Researcher: The target is FliJ, a flagellar protein from Gallaecimonas, possibly just one domain of it. Its site is largely helical, and the binder is a nanobody, numbered sequentially along its chain.

Target sequence: MFERFLERQQALLDELGQQKNHSRQQLEQHRQRFEILCEFDQSLGQVQSHSALFHQNRLALRGQLGELLASQRQEMELAQLDLNYQQQMLLRQFGKVKGLEGVQQKKDKEVLRQNERREQQQLDEWISARGRSQRGPGR

Starting nanobody: DVQLVESGGGVVQPGGSLRLSCVASGYPVSRLIVGWYRQAPGKEREKVAHIGPLDGTDYADSAKGRFTISRDESKNTVYLQMNSLRPEDTAAYYCRAATLASLEAYWGQGTLVTVSS

Predicted starting complex, target first:
Amino acid sequence: MFERFLERQQALLDELGQQKNHSRQQLEQHRQRFEILCEFDQSLGQVQSHSALFHQNRLALRGQLGELLASQRQEMELAQLDLNYQQQMLLRQFGKVKGLEGVQQKKDKEVLRQNERREQQQLDEWISARGRSQRGPGR
Amino acid sequence: DVQLVESGGGVVQPGGSLRLSCVASGYPVSRLIVGWYRQAPGKEREKVAHIGPLDGTDYADSAKGRFTISRDESKNTVYLQMNSLRPEDTAAYYCRAATLASLEAYWGQGTLVTVSS
């Protein structure tokens, strides 16, 4: 009963670890996209305008990049919040599992002590039975 | 989708020059942002320079005044001209490209530059 409960809690801990890794990967993907957009925008900011039409087209493109940058920043912020949440869930479950493992260790130690006492009692009974047989069998 | 092949690395003495080439295939270089990055043994990879559409450029402080990034659309190639090389420029140099279409980075396999006396 307790051992199966502990095993299920350990499985949940593994699932939360996988979820945290997924959230971290999503955050890094959004950071890369934001970085690429920043590089494109910086590159367009350094281009010399040769005509009024060229200048207007460049400004329109930078406006569109600005909108994408704002959207991507929001996605990064949401991904960071999700990662923070997953970290908290993982840490809480880790503490729970460590507590349960401690309880199991205490139970295992107590069982070992009881088995040692039982073995000693069985040996003592065997010695006593041998003594009675040497004096005369009580059948 | 975008494939990058670097060349031009080698061994040079301090004060020497090298020109690195990054040949792109699968996408026109005129629509890419292409950068050069380097990684010395035991160090983190760092940006050296990039060039974008319409030839907008940016350089790391360590490269300014010594390195020049340029693009040749007819060969679909980006160059990094490295002058006044120093031992601290010793690294593997990587070409990186990205598009607005996918917002994904594509990397070459790298070319080794060794500056030693």
């Amino acid at each position: 009963m307790f051992e199966r409960f502990l095993e299920r809690q350990q499985a949940l801990l593994d699932e939360l670890g996988q979820q945290k890794n997924h959230s971290r990967q999503q955050l890094e993907q959004h950071r890369q996209r934001f970085e690429i957009l920043c590089e494109f925008d910086q590159s367009l900011g350094q281009v010399q305008s040769h005509s009024a039409l060229f200048h207007q087209n460049r400004l329109a493109l930078r406006g569109q990049l600005g909108e994408l940058l704002a959207s991507q920043r929001q996605e990064m912020e949401l991904a960071q919040l999700d990662l923070n949440y997953q970290q908290q869930m993982l840490l809480r479950q880790f503490g729970k599992v460590k507590g349960l493992e401690g309880v199991q260790q205490k139970k295992d130690k107590e069982v070992l002590r009881q088995n040692e006492r039982r073995e000693q009692q069985q040996l003592d009974e065997w010695i006593s039975a041998r003594g009675r047989s040497q004096r005369g069998p009580g059948r | 989708d975008v494939q990058l092949v670097e060349s031009g690395g080698g061994v040079v003495q301090p004060g020497g020059s090298l020109r690195l080439s990054c040949v792109a295939s699968g996408y026109p270089v005129s629509r890419l942002i292409v950068g050069w990055y380097r990684q010395a043994p035991g160090k983190e990879r760092e940006k050296v320079a990039h060039i974008g559409p319409l030839d907008g450029t940016d350089y790391a402080d360590s490269a300014k005044g010594r390195f020049t990034i340029s693009r040749d659309e007819s060969k679909n190639t980006v160059y990094l001209q490295m002058n006044s090389l120093r031992p601290e420029d010793t690294a593997a140099y990587y070409c990186r490209a990205a598009t607005l279409a996918s917002l994904e980075a594509y990397w070459g396999q790298g070319t080794l530059v060794t500056v030693s006396s």

Modeller: The structures and outcomes here all come from computational prediction, with no experimental check. Initially, the nanobody's CDR1 lies against the target's Glu39 and Phe40, CDR2 extends from there to Phe54, and CDR3 covers Arg33, Ile36 and Leu37. Each candidate is compared with the parent, the best design so far.

Researcher: What about G52R in CDR2 with A105L in CDR3?

Modeller: Gly52 grazes the target's Ser43, and Ala105 its Gln32 and Ile36. The candidate is expected to be a much weaker binder. No reliable pose emerges; either larger side chain might crowd the interface.

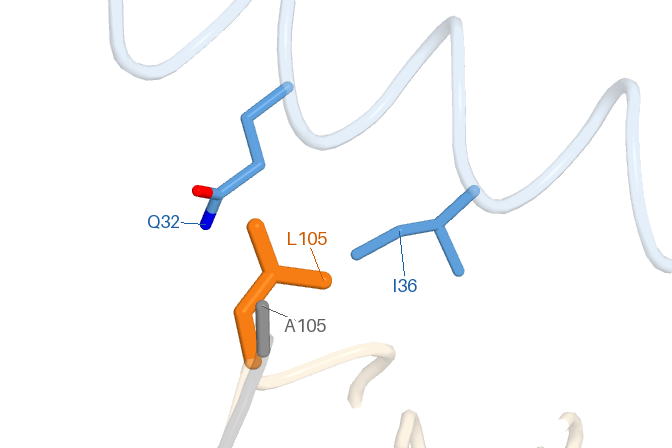
A105L on the parent's pose near Gln32 and Ile36, with the old side chain gray, the new orange and target residues blue. These views use one predicted model apiece and draw its polar contacts as dashes; a bond that most other predictions lack is treated as absent in the text.

Researcher: And G52L with L54V, both in CDR2?

Modeller: Gly52 skims the target's Ser43, while Leu54 rests on its Val47 and Phe54. This is predicted to weaken binding greatly. The placement becomes uncertain, perhaps through added bulk at 52 or lost reach at 54.

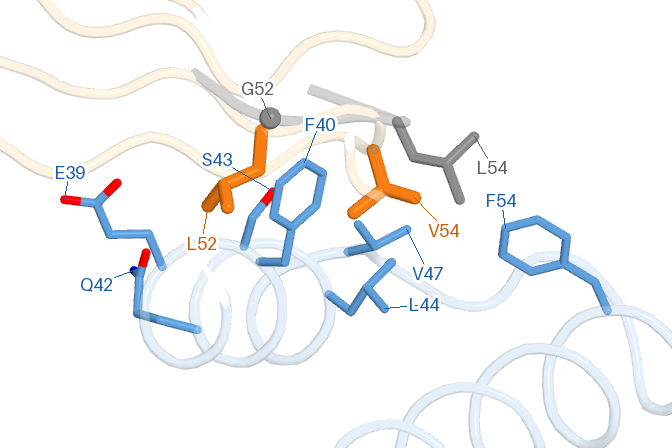
G52L and L54V on the parent's pose, near the target's Ser43, Val47 and Phe54.

Researcher: How do G56N and T57F fare?

Modeller: These CDR2 residues make backbone hydrogen bonds, Gly56 to the target's Ser43 and Thr57 to its Gln42. Together the edits are expected to reduce affinity. Asn56 meets the target's Phe40 and Leu44 and hydrogen-bonds to Ser43, but Phe57 makes little contact. The pose shifts, and the binder's Leu54 loses its hydrophobic partners, which may outweigh the gains.

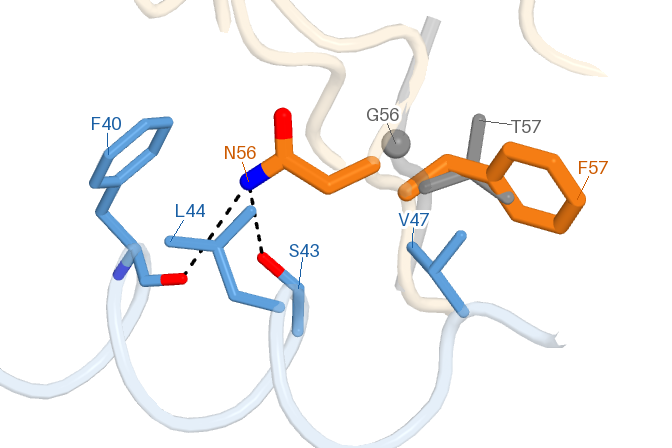
G56N and T57F near the target's Phe40, Ser43 and Leu44, with the parent laid onto the new pose.

Researcher: What does L103D do in CDR3?

Modeller: Leu103 lies against the target's Arg33 and Leu37. Replacing it is predicted to weaken binding sharply, leaving no dependable pose. Aspartate could in principle pair with arginine, but this spot probably needs a nonpolar side chain against Leu37 and the arginine's hydrocarbon stem.

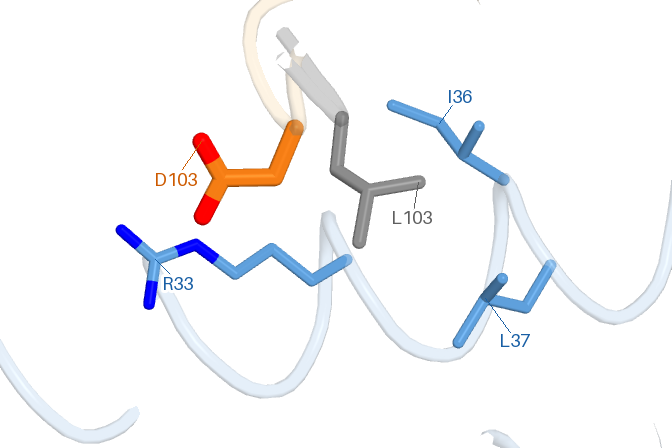
L103D on the parent's pose, beside the target's Arg33, Ile36 and Leu37.

Researcher: Take I33M in CDR1 with P53W in CDR2.

Modeller: Both original residues touch the target's Phe40, and Ile33 also its Glu39. Predicted affinity stays about the same, so the parent remains. Met33 keeps those partners and Trp53 adds the target's Leu44 and Leu61. The binder's His50 and Asp58 lose packing, possibly cancelling any benefit.

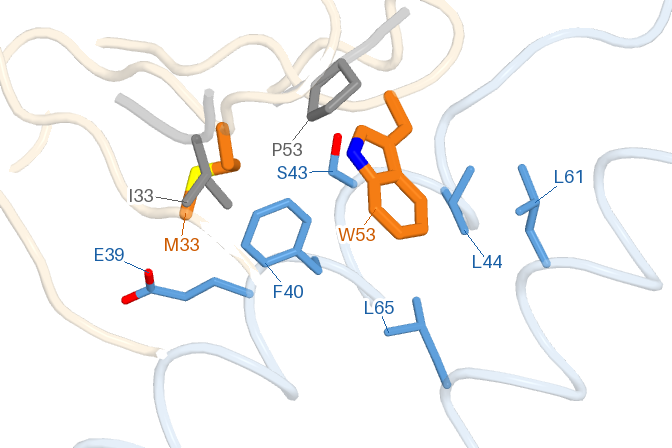
I33M and P53W beside the target's Glu39, Phe40, Leu44 and Leu61.

Researcher: What about G56A with T99S?

Modeller: Gly56 has its backbone bond to the target's Ser43, and Thr99 in CDR3 brushes Ile36 and Phe40. The candidate is expected to be a stronger binder and becomes the parent. Ala56 nestles against the target's Phe40, Ser43 and Leu44, while Ser99 has no consistent partner. A methyl group may fill that space neatly, though neither edit is tried alone.

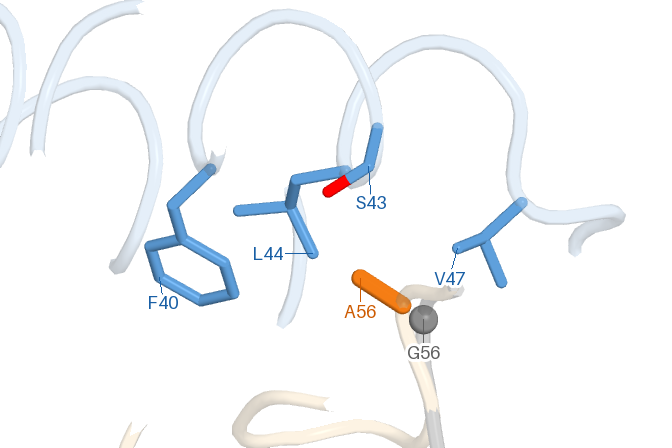
G56A near the target's Phe40, Ser43 and Leu44, with the earlier binder laid onto the new pose.

Researcher: And T57I?

Modeller: Thr57 now only grazes the target's Ser43. The edit is expected to leave affinity essentially unchanged and is not kept. Isoleucine is just as peripheral, so the extra hydrophobic surface probably has little to cover.

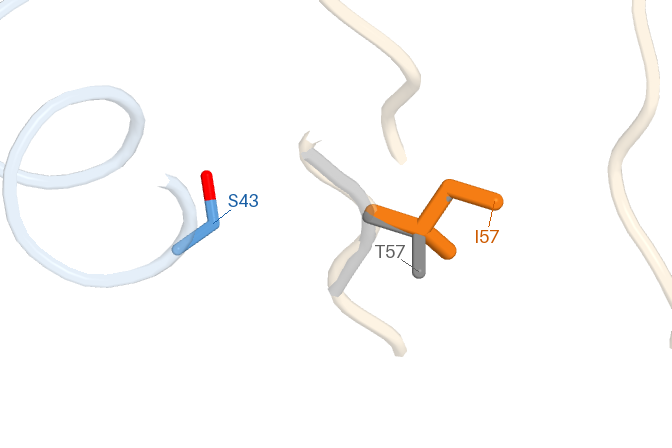
T57I beside the target's Ser43.

Researcher: What happens with G52T?

Modeller: In this parent, Gly52 lightly touches the target's Phe40. The edit is predicted to weaken binding. Thr52 hydrogen-bonds to the target's Ser43, but the pose moves and the binder's Pro53 comes off Phe40. Despite some new CDR3 contacts, this suggests there is little room for a side chain at 52.

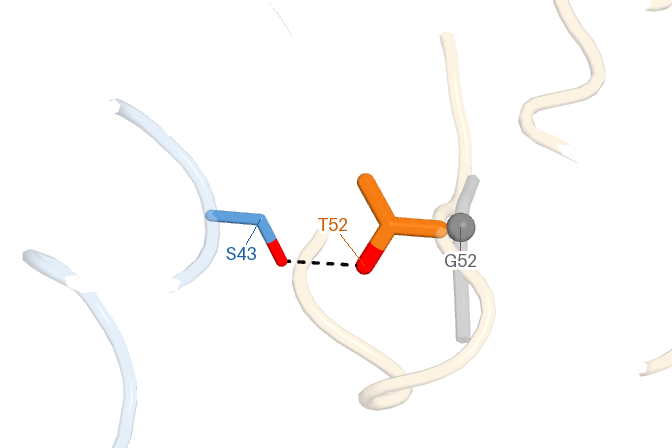
G52T beside the target's Ser43, with the parent laid onto the new pose.

Researcher: Suppose I33V accompanies G52L.

Modeller: Ile33 sits on the target's Phe40, which Gly52 skims. A much weaker binder is expected, with no trustworthy pose. Crowding at 52 would fit the earlier candidates, although the shorter valine may contribute.

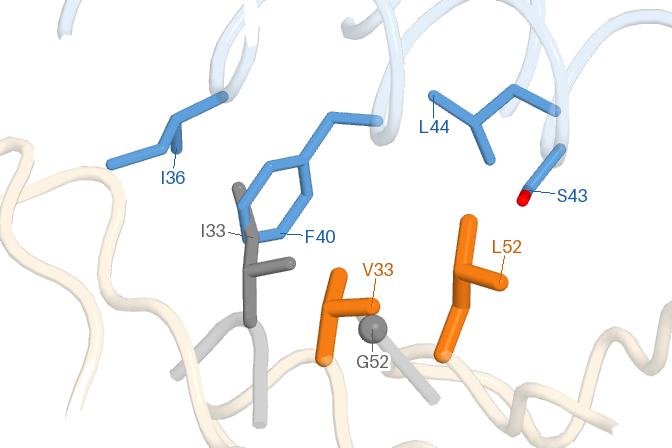
I33V and G52L near the target's Ile36, Phe40 and Ser43.

Researcher: How about P53K with L100M in CDR3?

Modeller: Pro53 and Leu100 both contact the target's Phe40. The pair is expected to reduce affinity severely, and no clear pose forms. Lysine may be costly because it brings a charge to a nonpolar patch, but methionine's share is unknown.

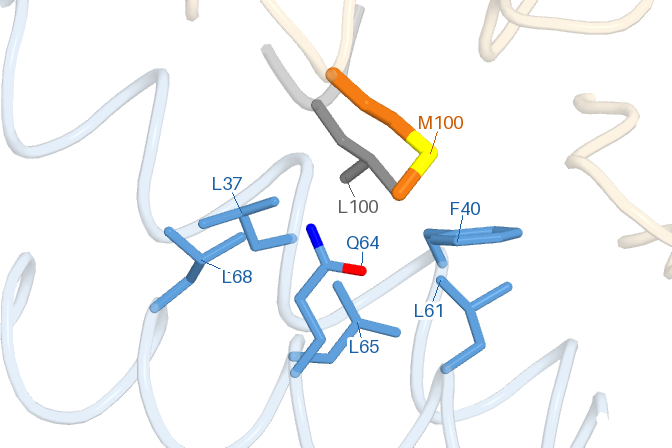
L100M on the parent's pose, near the target's Leu37, Phe40 and Leu65.

Researcher: What does A98L do?

Modeller: Ala98, in CDR3, touches the target's Ile36. This edit is predicted to strengthen binding and is carried forward. Leu98 spans the target's Ile36 and Leu37, probably burying enough hydrophobic surface to compensate for the binder's Leu100 leaving Phe40.

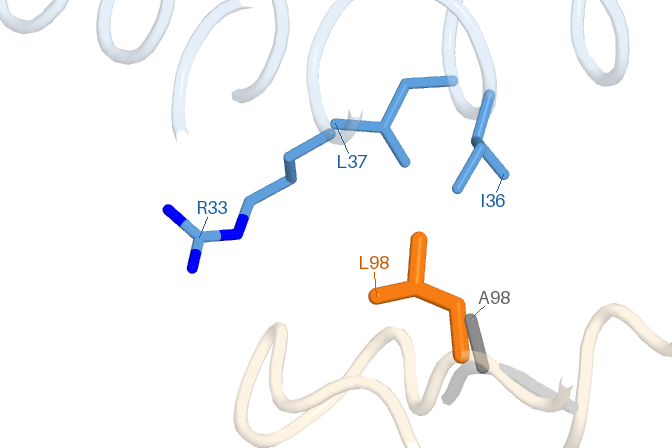
A98L beside the target's Arg33, Ile36 and Leu37.

Researcher: And R96L with L98S?

Modeller: Arg96 in CDR3, initially salt-bridged to the target's Glu39, now leans on Ile36, while Leu98 covers Ile36 and Leu37. Together these are predicted to weaken binding greatly. The nanobody adopts another pose, with both new residues at the target's Gln64 and Ser98 also against Leu61. Losing the leucine's packing plausibly contributes, but the edits cannot be separated.

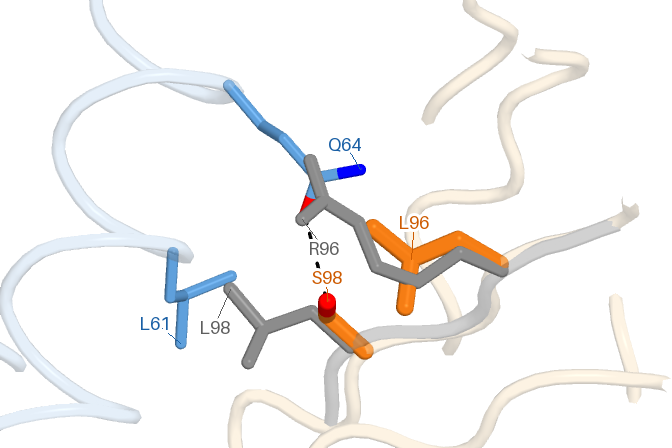
R96L and L98S near the target's Leu61 and Gln64, with the parent laid onto the new pose.

Researcher: What of P53V with L98V?

Modeller: Pro53 rests on the target's Phe40, and Leu98 on its Ile36 and Leu37. The candidate is expected to be a far weaker binder. In a different pose, Val53 meets the target's Ser43, and Val98 touches Ile36 and Phe40 but misses Leu37. Being hydrophobic seems insufficient: leucine's reach or proline's shape may matter too.

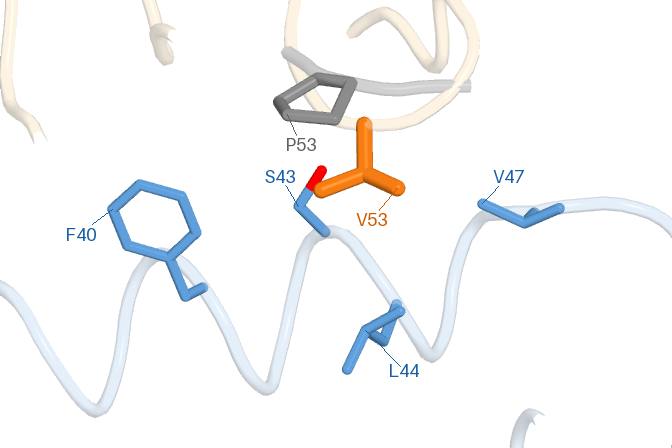
P53V near the target's Phe40 and Ser43, with the parent laid onto the new pose.

Researcher: How does L54F compare?

Modeller: The binder's Leu54 now sits among the target's Leu44, Phe54, Asn57, Arg58 and Leu61. Little change in affinity is predicted, and the parent stays. Phenylalanine meets the same residues, so the pocket appears to accept either large hydrophobic side chain.

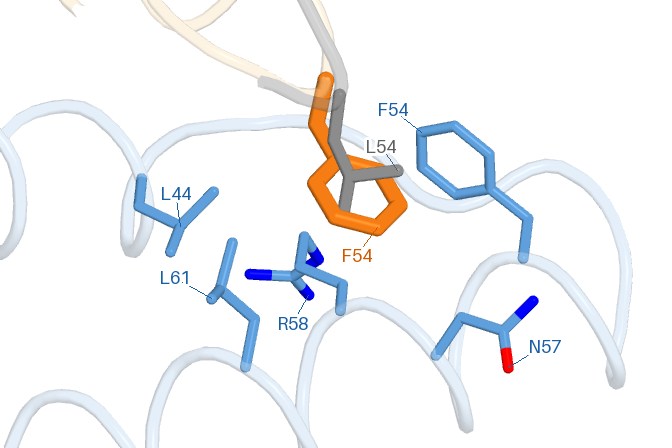
L54F among the target's Leu44, Phe54, Asn57, Arg58 and Leu61.

Researcher: And L54E with R96L?

Modeller: Leu54 fills that pocket, and Arg96 touches the target's Ile36. These edits are expected to reduce affinity. Leu96 still reaches Ile36, but Glu54 keeps only the target's Leu44, with no salt bridge to Arg58. The binder's His50 loses a hydrogen bond to the target's Ser43, and the binder's Asp58 nears the similarly charged Glu39. Lost packing or this repulsion could be responsible.

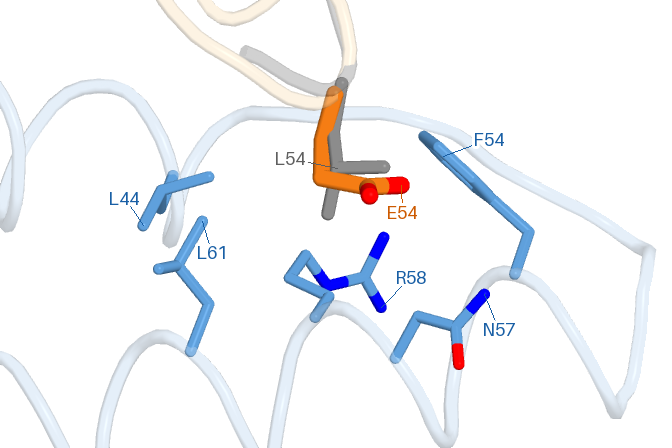
L54E near the target's Leu44, Phe54, Arg58 and Leu61.

Researcher: What about L98P?

Modeller: Leu98 bridges the target's Ile36 and Leu37. Proline here is predicted to weaken binding drastically, with no convincing pose. It probably gives up that packing and may also distort the CDR3 backbone.

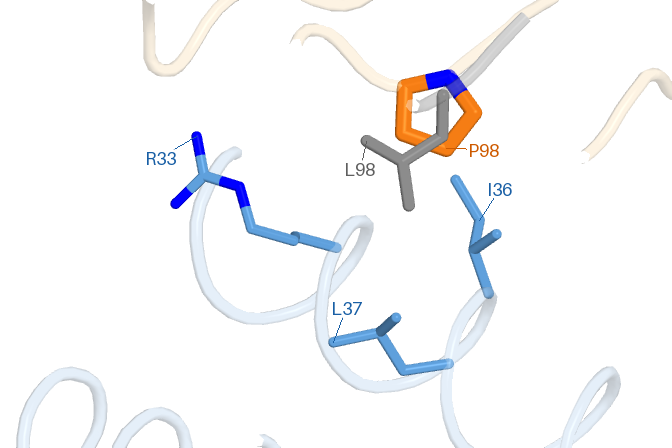
L98P on the parent's pose, beside the target's Arg33, Ile36 and Leu37.

Researcher: Which design is best overall?

Modeller: The one carrying G56A, A98L and T99S. It is expected to be a much stronger binder than the start, though confidence in its interface is moderate.

Final nanobody: DVQLVESGGGVVQPGGSLRLSCVASGYPVSRLIVGWYRQAPGKEREKVAHIGPLDATDYADSAKGRFTISRDESKNTVYLQMNSLRPEDTAAYYCRALSLASLEAYWGQGTLVTVSS

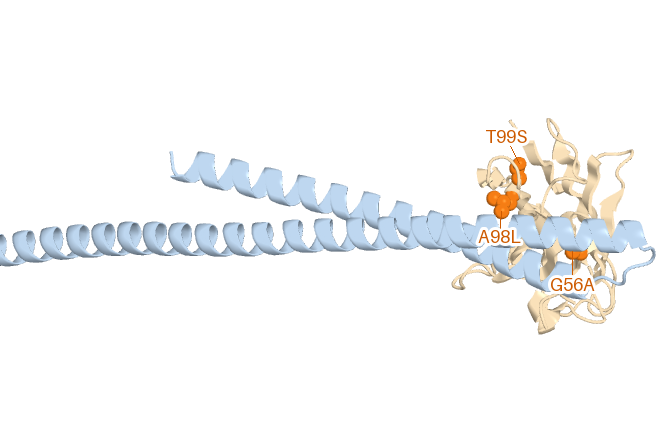
The final complex, with the target pale blue, the binder pale orange and changed side chains as orange spheres.

Researcher: So what does this target want from a binder?

Modeller: The predictions favor nonpolar side chains fitted to its helical surface. In CDR3, that means leucine at 98 over the target's Ile36 and Leu37, and leucine at 103 against its Arg33, Leu37, Leu68 and Gln72. The binder's Ile33, Pro53 and Ala56 surround the target's Phe40, while leucine or phenylalanine at 54 fills the pocket beside its Leu44 and Leu61. Polar support comes from framework Lys47, salt-bridged to the target's Glu39, and from His50, hydrogen-bonded to its Ser43.

They favor keeping glycine at 52 and avoiding aspartate at 103 or proline at 98. Less certainly, since those edits come in pairs, they also argue against charges at 53 or 54 and shorter side chains at 98.